The target was protein adenylyltransferase.

Target sequence: MIGKEDILRFIRQNRQYLKELFYIKKIGLFGSFVQNEQTEDSDIDIIIKLEDNTPSIYELKEELGVFFGDQFQRDVDIARKKYLKSYVKVQINNEAVYVE

Starting binder sequence: HESLERRRRQASLRRQIVANGRKLLRAVKEAGLPKKLARAFRGIAFDLMRIRVEATEATEENEQKLKEALESLKAAIVEVERLGAQQ

The two are predicted to dock like this:
Amino acid sequence: MIGKEDILRFIRQNRQYLKELFYIKKIGLFGSFVQNEQTEDSDIDIIIKLEDNTPSIYELKEELGVFFGDQFQRDVDIARKKYLKSYVKVQINNEAVYVE
Amino acid sequence: HESLERRRRQASLRRQIVANGRKLLRAVKEAGLPKKLARAFRGIAFDLMRIRVEATEATEENEQKLKEALESLKAAIVEVERLGAQQ
Repeated sequence: MIGKEDILRFIRQNRQYLKELFYIKKIGLFGSFVQNEQTEDSDIDIIIKLEDNTPSIYELKEELGVFFGDQFQRDVDIARKKYLKSYVKVQINNEAVYVE
Repeated sequence: HESLERRRRQASLRRQIVANGRKLLRAVKEAGLPKKLARAFRGIAFDLMRIRVEATEATEENEQKLKEALESLKAAIVEVERLGAQQ
């Protein structure tokens, strides 16, 4: 079964690509995969921060979702830190594992 | 003079690769293809766009790689649009 380290490794292997094609300043994993509570049907929960003035954000998030989804054959939720409610931000900040 | 022109050509190719890679992704989204086939075309788009990240030096070899990537993207877009029209 796919676990936290499989997803983090994929992010690390593609870090330059994610920076240059998706304008990703910060990227991390949160939710069931970081807590090791994932099942075969668990969504992959990814949190991102984009570079300032990133164009076409809706399209980029959709492309990023299929990029990870095609790799891991799962639904992917792409969250941006900027638009999270304050309680959610605190919870995600406490649990998220970021990749450099 | 010629070094500048080579760099300008390759910069144009890199921009076109990204633009056409994203165009391919949009075409796949709109075409209504079976999931396995759609995934294959999305993989092609991501793989070919990756070439622009990997081919950084302004060499003649890298220019050829960029040209081939761009040609492949354009051909894939045409094929996806054709398949989508067939339903």

All structures and effects on binding described here were predicted by computation, not measured.

Mutation of binder Arg39 to Tyr reduced predicted binding relative to the starting design, which served as the template. From the second helix, the arginine had hydrogen-bonded to the backbone of target Asp70 and rested against Asp70 and Gln73. The variant could not be placed reliably, possibly because a rigid ring could not reproduce those contacts.

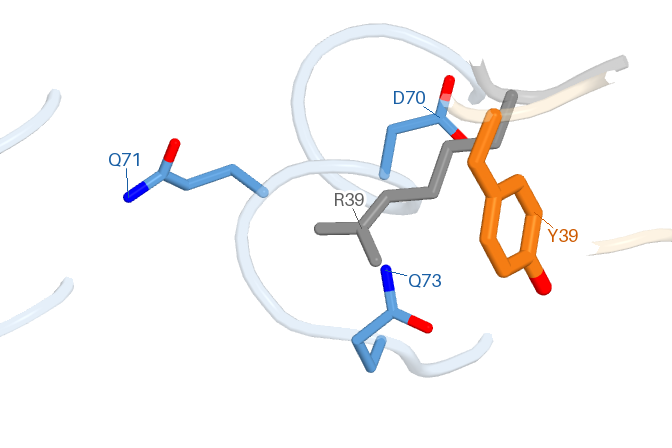
Binder Arg39 to Tyr, with the old side chain in gray, the new one in orange and target Asp70, Gln71 and Gln73 in blue. These views use one predicted model apiece and draw its polar contacts as dashes; the text counts only contacts that most of the models share.

Changing binder Gly32 to Arg left predicted binding essentially unchanged, and the mutation was not kept. Neither residue made lasting contact with the target from this loop, so the added charge apparently found no partner.

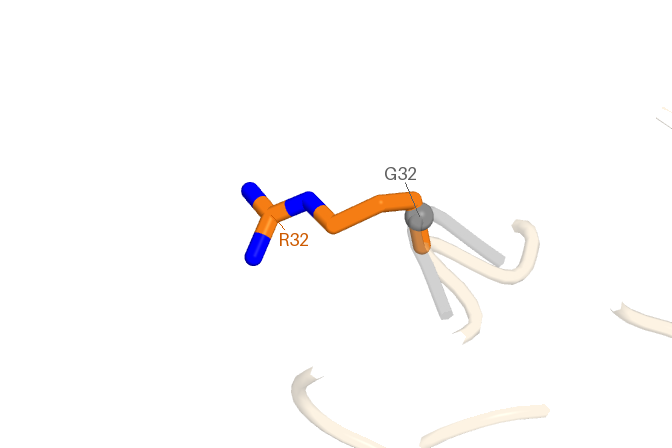
Binder Gly32 to Arg, with no target residue near enough to show.

Together, binder Lys29 to Tyr and Val53 to His caused a large predicted loss. Lys29 had formed a salt bridge with target Glu62, and Val53 had lain against target Glu20. No dependable complex was obtained, and this variant alone could not separate the two effects.

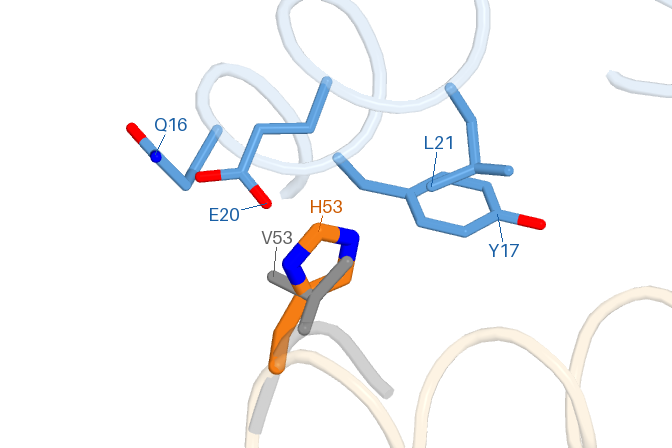
Binder Val53 to His, overlaid on the template's pose, with target Gln16, Tyr17, Glu20 and Leu21.

Predicted affinity decreased sharply when binder Lys29 to Arg, Arg39 to Trp, Arg42 to Pro and Arg52 to Tyr were combined. The binding mode became uncertain. The mutations removed the arginines that had paired with target Asp70 (Arg42) and Glu20 (Arg52), and proline may also have distorted the second helix, but no single cause was isolated.

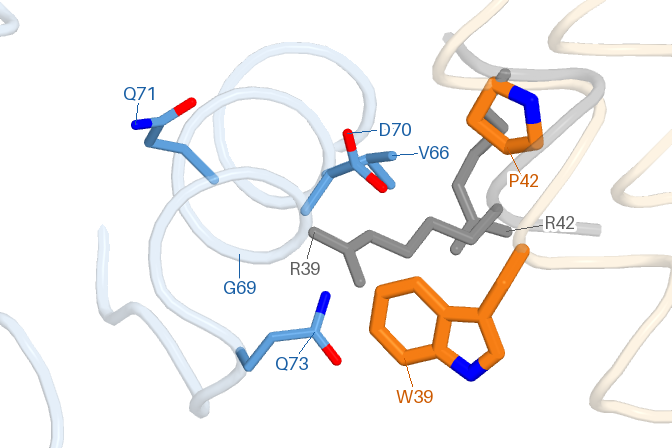
Binder Arg39 to Trp and Arg42 to Pro, near target Val66, Asp70 and Gln73.

A variant carrying binder Arg39 to Tyr and Arg50 to Ile was far inferior by the score and had no well-defined position on the target. Arg50 had hydrogen-bonded to target Asn14 and leaned on target Tyr17. Isoleucine's side chain cannot form such a bond, which may explain why the loss exceeded that of Tyr39 alone.

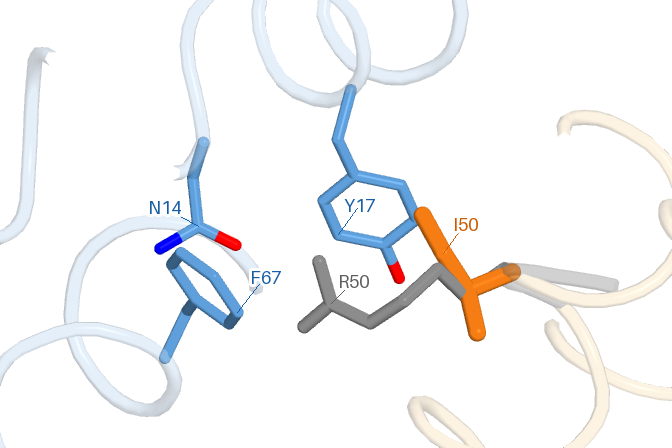
Binder Arg50 to Ile, superimposed on the template's pose, with target Asn14, Tyr17 and Phe67.

Mutation of binder Gly43 to Ala gave a predicted gain, and this variant became the template. The contacts did not explain it: neither residue engaged the target steadily, and binder Arg39 lost its packing against target Gln73. Alanine favors helices more than glycine does, so it may have stabilized the second helix.

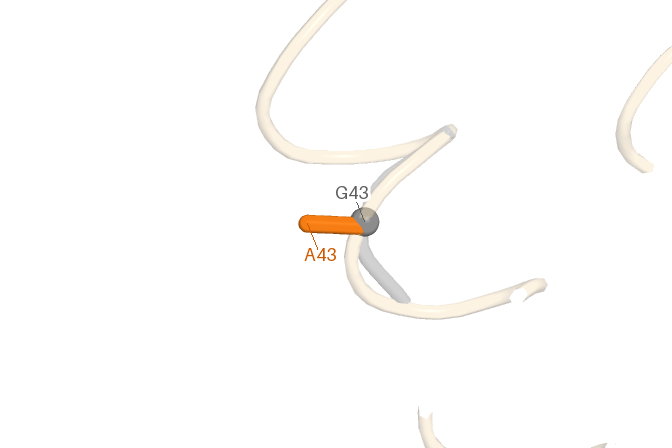
Binder Gly43 to Ala, with no target residue within drawing range.

On the Ala43 template, binder Arg22 to His with Leu25 to Gly greatly reduced predicted binding. Both original residues had packed against target Glu63 from the first helix, and Arg22 had also formed a salt bridge to it and a hydrogen bond to the backbone of target Leu21. A shorter, mostly neutral histidine and a glycine probably could not maintain this network, and the variant's placement was unreliable.

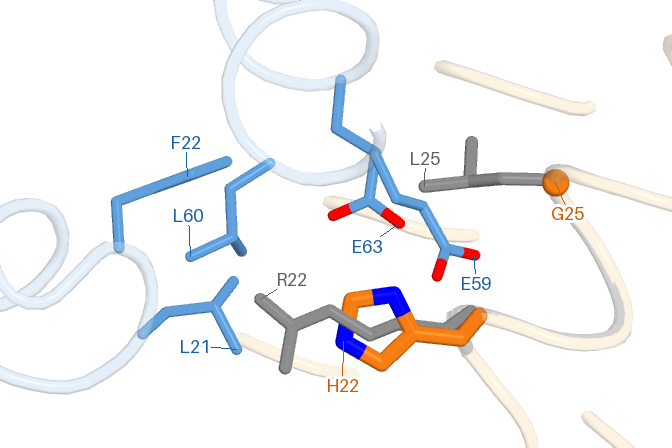
Binder Arg22 to His and Leu25 to Gly, overlaid on the template's pose, near target Leu21, Phe22 and Glu63.

Pairing binder Arg22 to Phe with Met49 to Tyr was expected to hurt severely. Met49 had contacted target Leu21, the residue whose backbone Arg22 bound. No convincing complex emerged, which could reflect the missing charge, a poor fit of the rings around Leu21, or both.

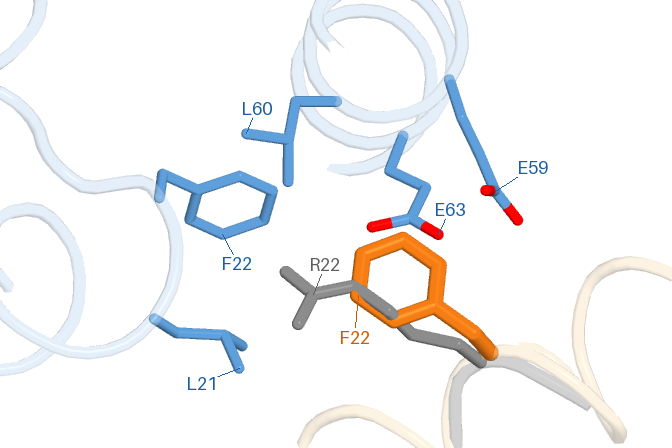
Binder Arg22 to Phe, placed on the template's pose, near target Leu21, Phe22 and Glu63.

Introduced alone, binder Lys29 to Tyr produced a large predicted loss and left the binding mode unresolved. Tyrosine could not replace the salt bridge to target Glu62, suggesting that charge mattered here. This mutation might therefore have sufficed for the earlier loss alongside His53.

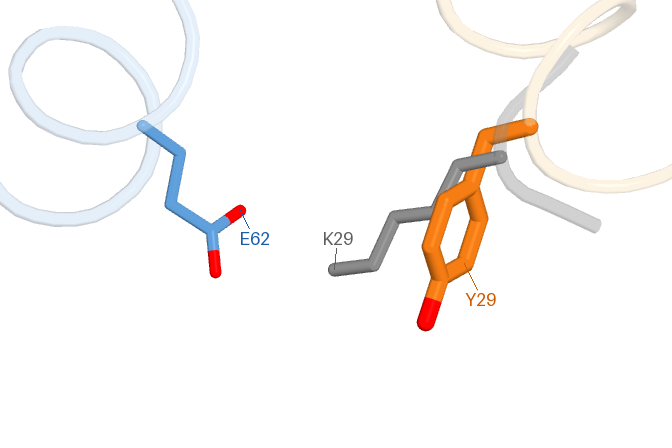
Binder Lys29 to Tyr beside target Glu62.

With binder Lys29 to Arg and Arg39 to Met, predicted affinity increased, and both mutations entered the template. Arg29 preserved the packing and salt bridge with target Glu62, while Met39 lay against target Gln73 where the arginine had lain against Asp70. Neither mutation could be credited separately, although position 29 appeared to accept either basic residue.

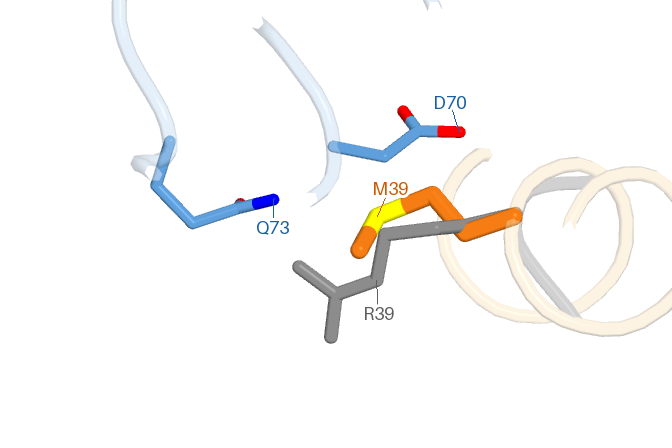
Binder Arg39 to Met beside target Asp70 and Gln73.

Predicted binding was strongly reduced by binder Arg29 to Ala plus Arg42 to Met. The salt bridges to target Glu62 and Asp70 were no longer possible, and the variant could not be positioned with confidence. Methionine might mimic the packing of Arg42 against target Val66, but it offered no charge.

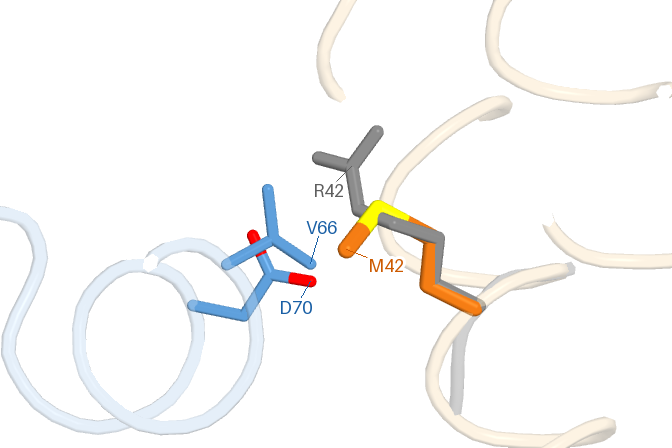
Binder Arg42 to Met, overlaid on the template's pose, with target Val66 and Asp70.

The single binder mutation Arg50 to Ser decreased predicted affinity. Serine still touched target Tyr17 but lacked the hydrogen bond to target Asn14, presumably because it was too short to reach.

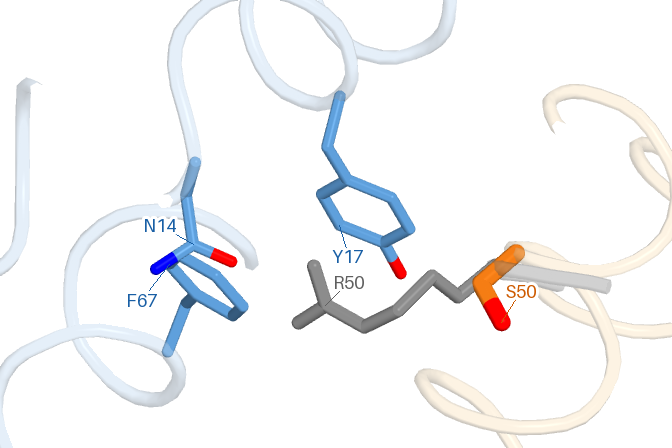
Binder Arg50 to Ser with target Asn14, Tyr17 and Phe67.

Combining binder Arg22 to Tyr with Met39 to Asn gave a variant far inferior by the score. The binder adopted a different pose, in which Tyr22 packed against target Phe10, Asn14, Tyr17 and Phe67 and hydrogen-bonded to Asn14, while Asn39 had no stable partner. These new interactions apparently did not compensate for those the two positions had made with target Leu21, Glu63 and Gln73.

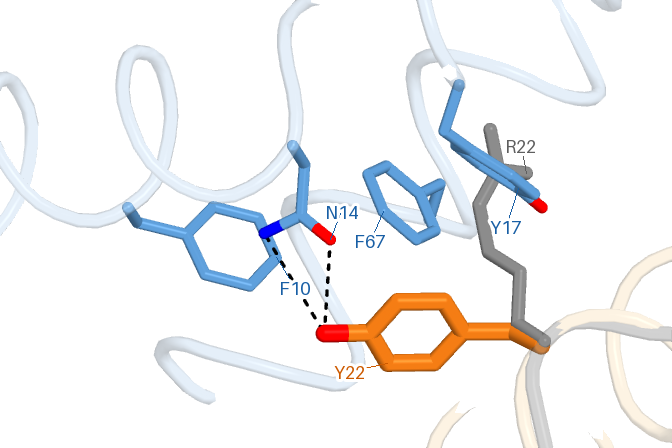
Binder Arg22 to Tyr, with the template laid onto the variant's pose, near target Phe10, Asn14, Tyr17 and Phe67.

After mutation of binder Val18 to Ile, predicted binding was about the same, and the template was retained. Both branched side chains contacted target Leu21, so the extra carbon seemed to be tolerated without adding much.

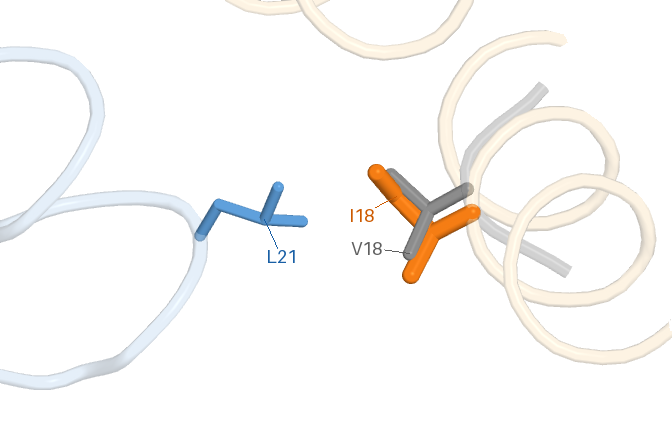
Binder Val18 to Ile beside target Leu21.

When binder Val18 to Ile was accompanied by Arg42 to His, there was a large predicted loss and no trustworthy pose. Because Ile18 alone had been neutral, His42 was the likely cause. It lacked the length and steady charge with which arginine had lain along target Val66 and paired with target Asp70.

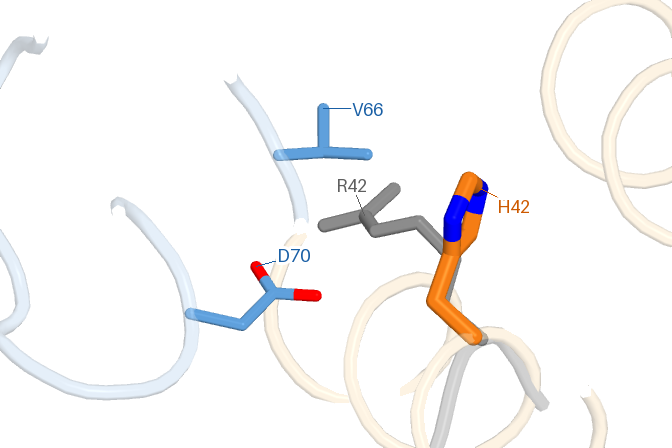
Binder Arg42 to His, superimposed on the template's pose, with target Val66 and Asp70.

On its own, binder Arg22 to Trp was expected to hurt greatly. The complex became poorly defined, as with histidine and phenylalanine, but here the effect was isolated to position 22. Aromatic bulk seemed no substitute for arginine's bonds to target Glu63 and the Leu21 backbone.

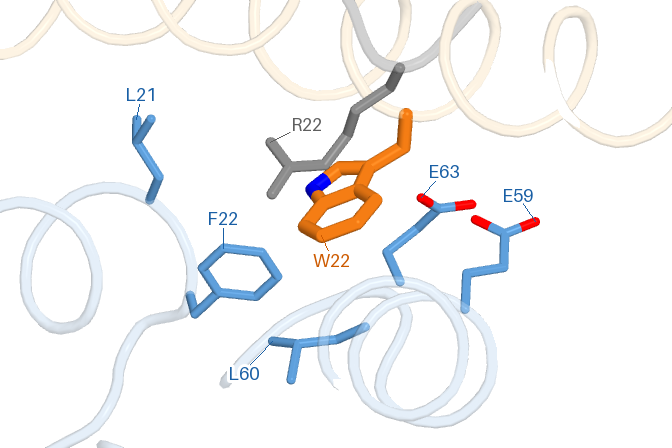
Binder Arg22 to Trp with target Leu21, Phe22, Glu59, Leu60 and Glu63.

The combination of binder Val18 to Ile, Leu37 to Ala, Met39 to Arg and Arg52 to Ala improved predicted binding and was adopted. Ile18 stayed against target Leu21, and position 37 made no persistent contact before or after. The restored Arg39 hydrogen-bonded to the backbone of target Asp70 and packed against Asp70 and Gln73, while binder Phe46 gained packing with target Tyr17. Ala52 gave up the salt bridge to target Glu20, which thus appeared dispensable in this setting. The gain could not be assigned to any one mutation.

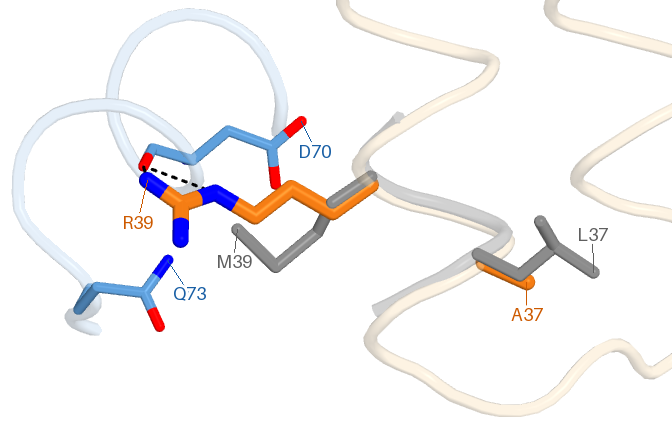
Binder Met39 to Arg and Leu37 to Ala, with target Asp70 and Gln73.

This variant was the best overall and far superior to the starting design by the score. It had a confidently predicted interface and carried Val18 to Ile, Lys29 to Arg, Leu37 to Ala, Gly43 to Ala and Arg52 to Ala.

Final binder sequence: HESLERRRRQASLRRQIIANGRKLLRAVREAGLPKKAARAFRAIAFDLMRIAVEATEATEENEQKLKEALESLKAAIVEVERLGAQQ

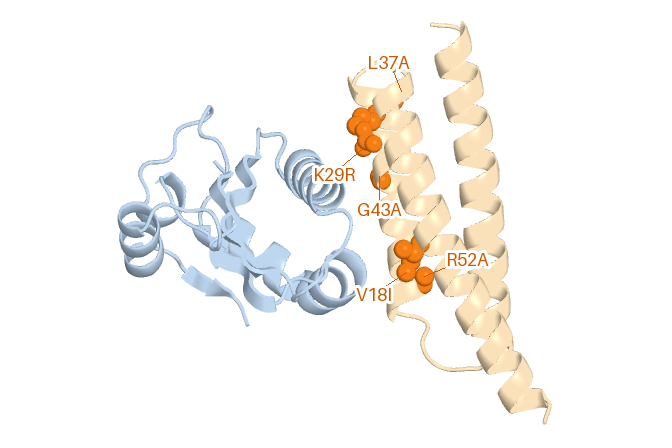
The whole final complex, with the target in pale blue, the binder in pale orange and side chains that differ from the start as orange spheres.

Overall, the predictions favored two binder helices presenting long, positively charged side chains to an acidic target helix. The best-supported pairings were binder Arg22 with target Glu63, binder Arg29 or Lys29 with target Glu62, and binder Arg42 with target Asp70. Binder Arg26 also paired with target Glu59 but was never varied. Long hydrogen-bond donors suited binder position 50, facing target Asn14, and position 39, facing the Asp70 backbone, although methionine was also accommodated at 39.

Hydrophobic binder residues completed the modelled interface, though their individual importance was less well tested: Phe46 against target Tyr17, Val66 and Phe67; Met49 and Ile18 or Val18 against target Leu21; Leu25 against target Glu63; and Val53 against target Gln16, Tyr17 and Glu20. Within the binder, the predictions preferred alanine to glycine at position 43. They disfavored aromatic or other uncharged replacements at 22, 29 and 42, tyrosine at 39, and shorter side chains at 50.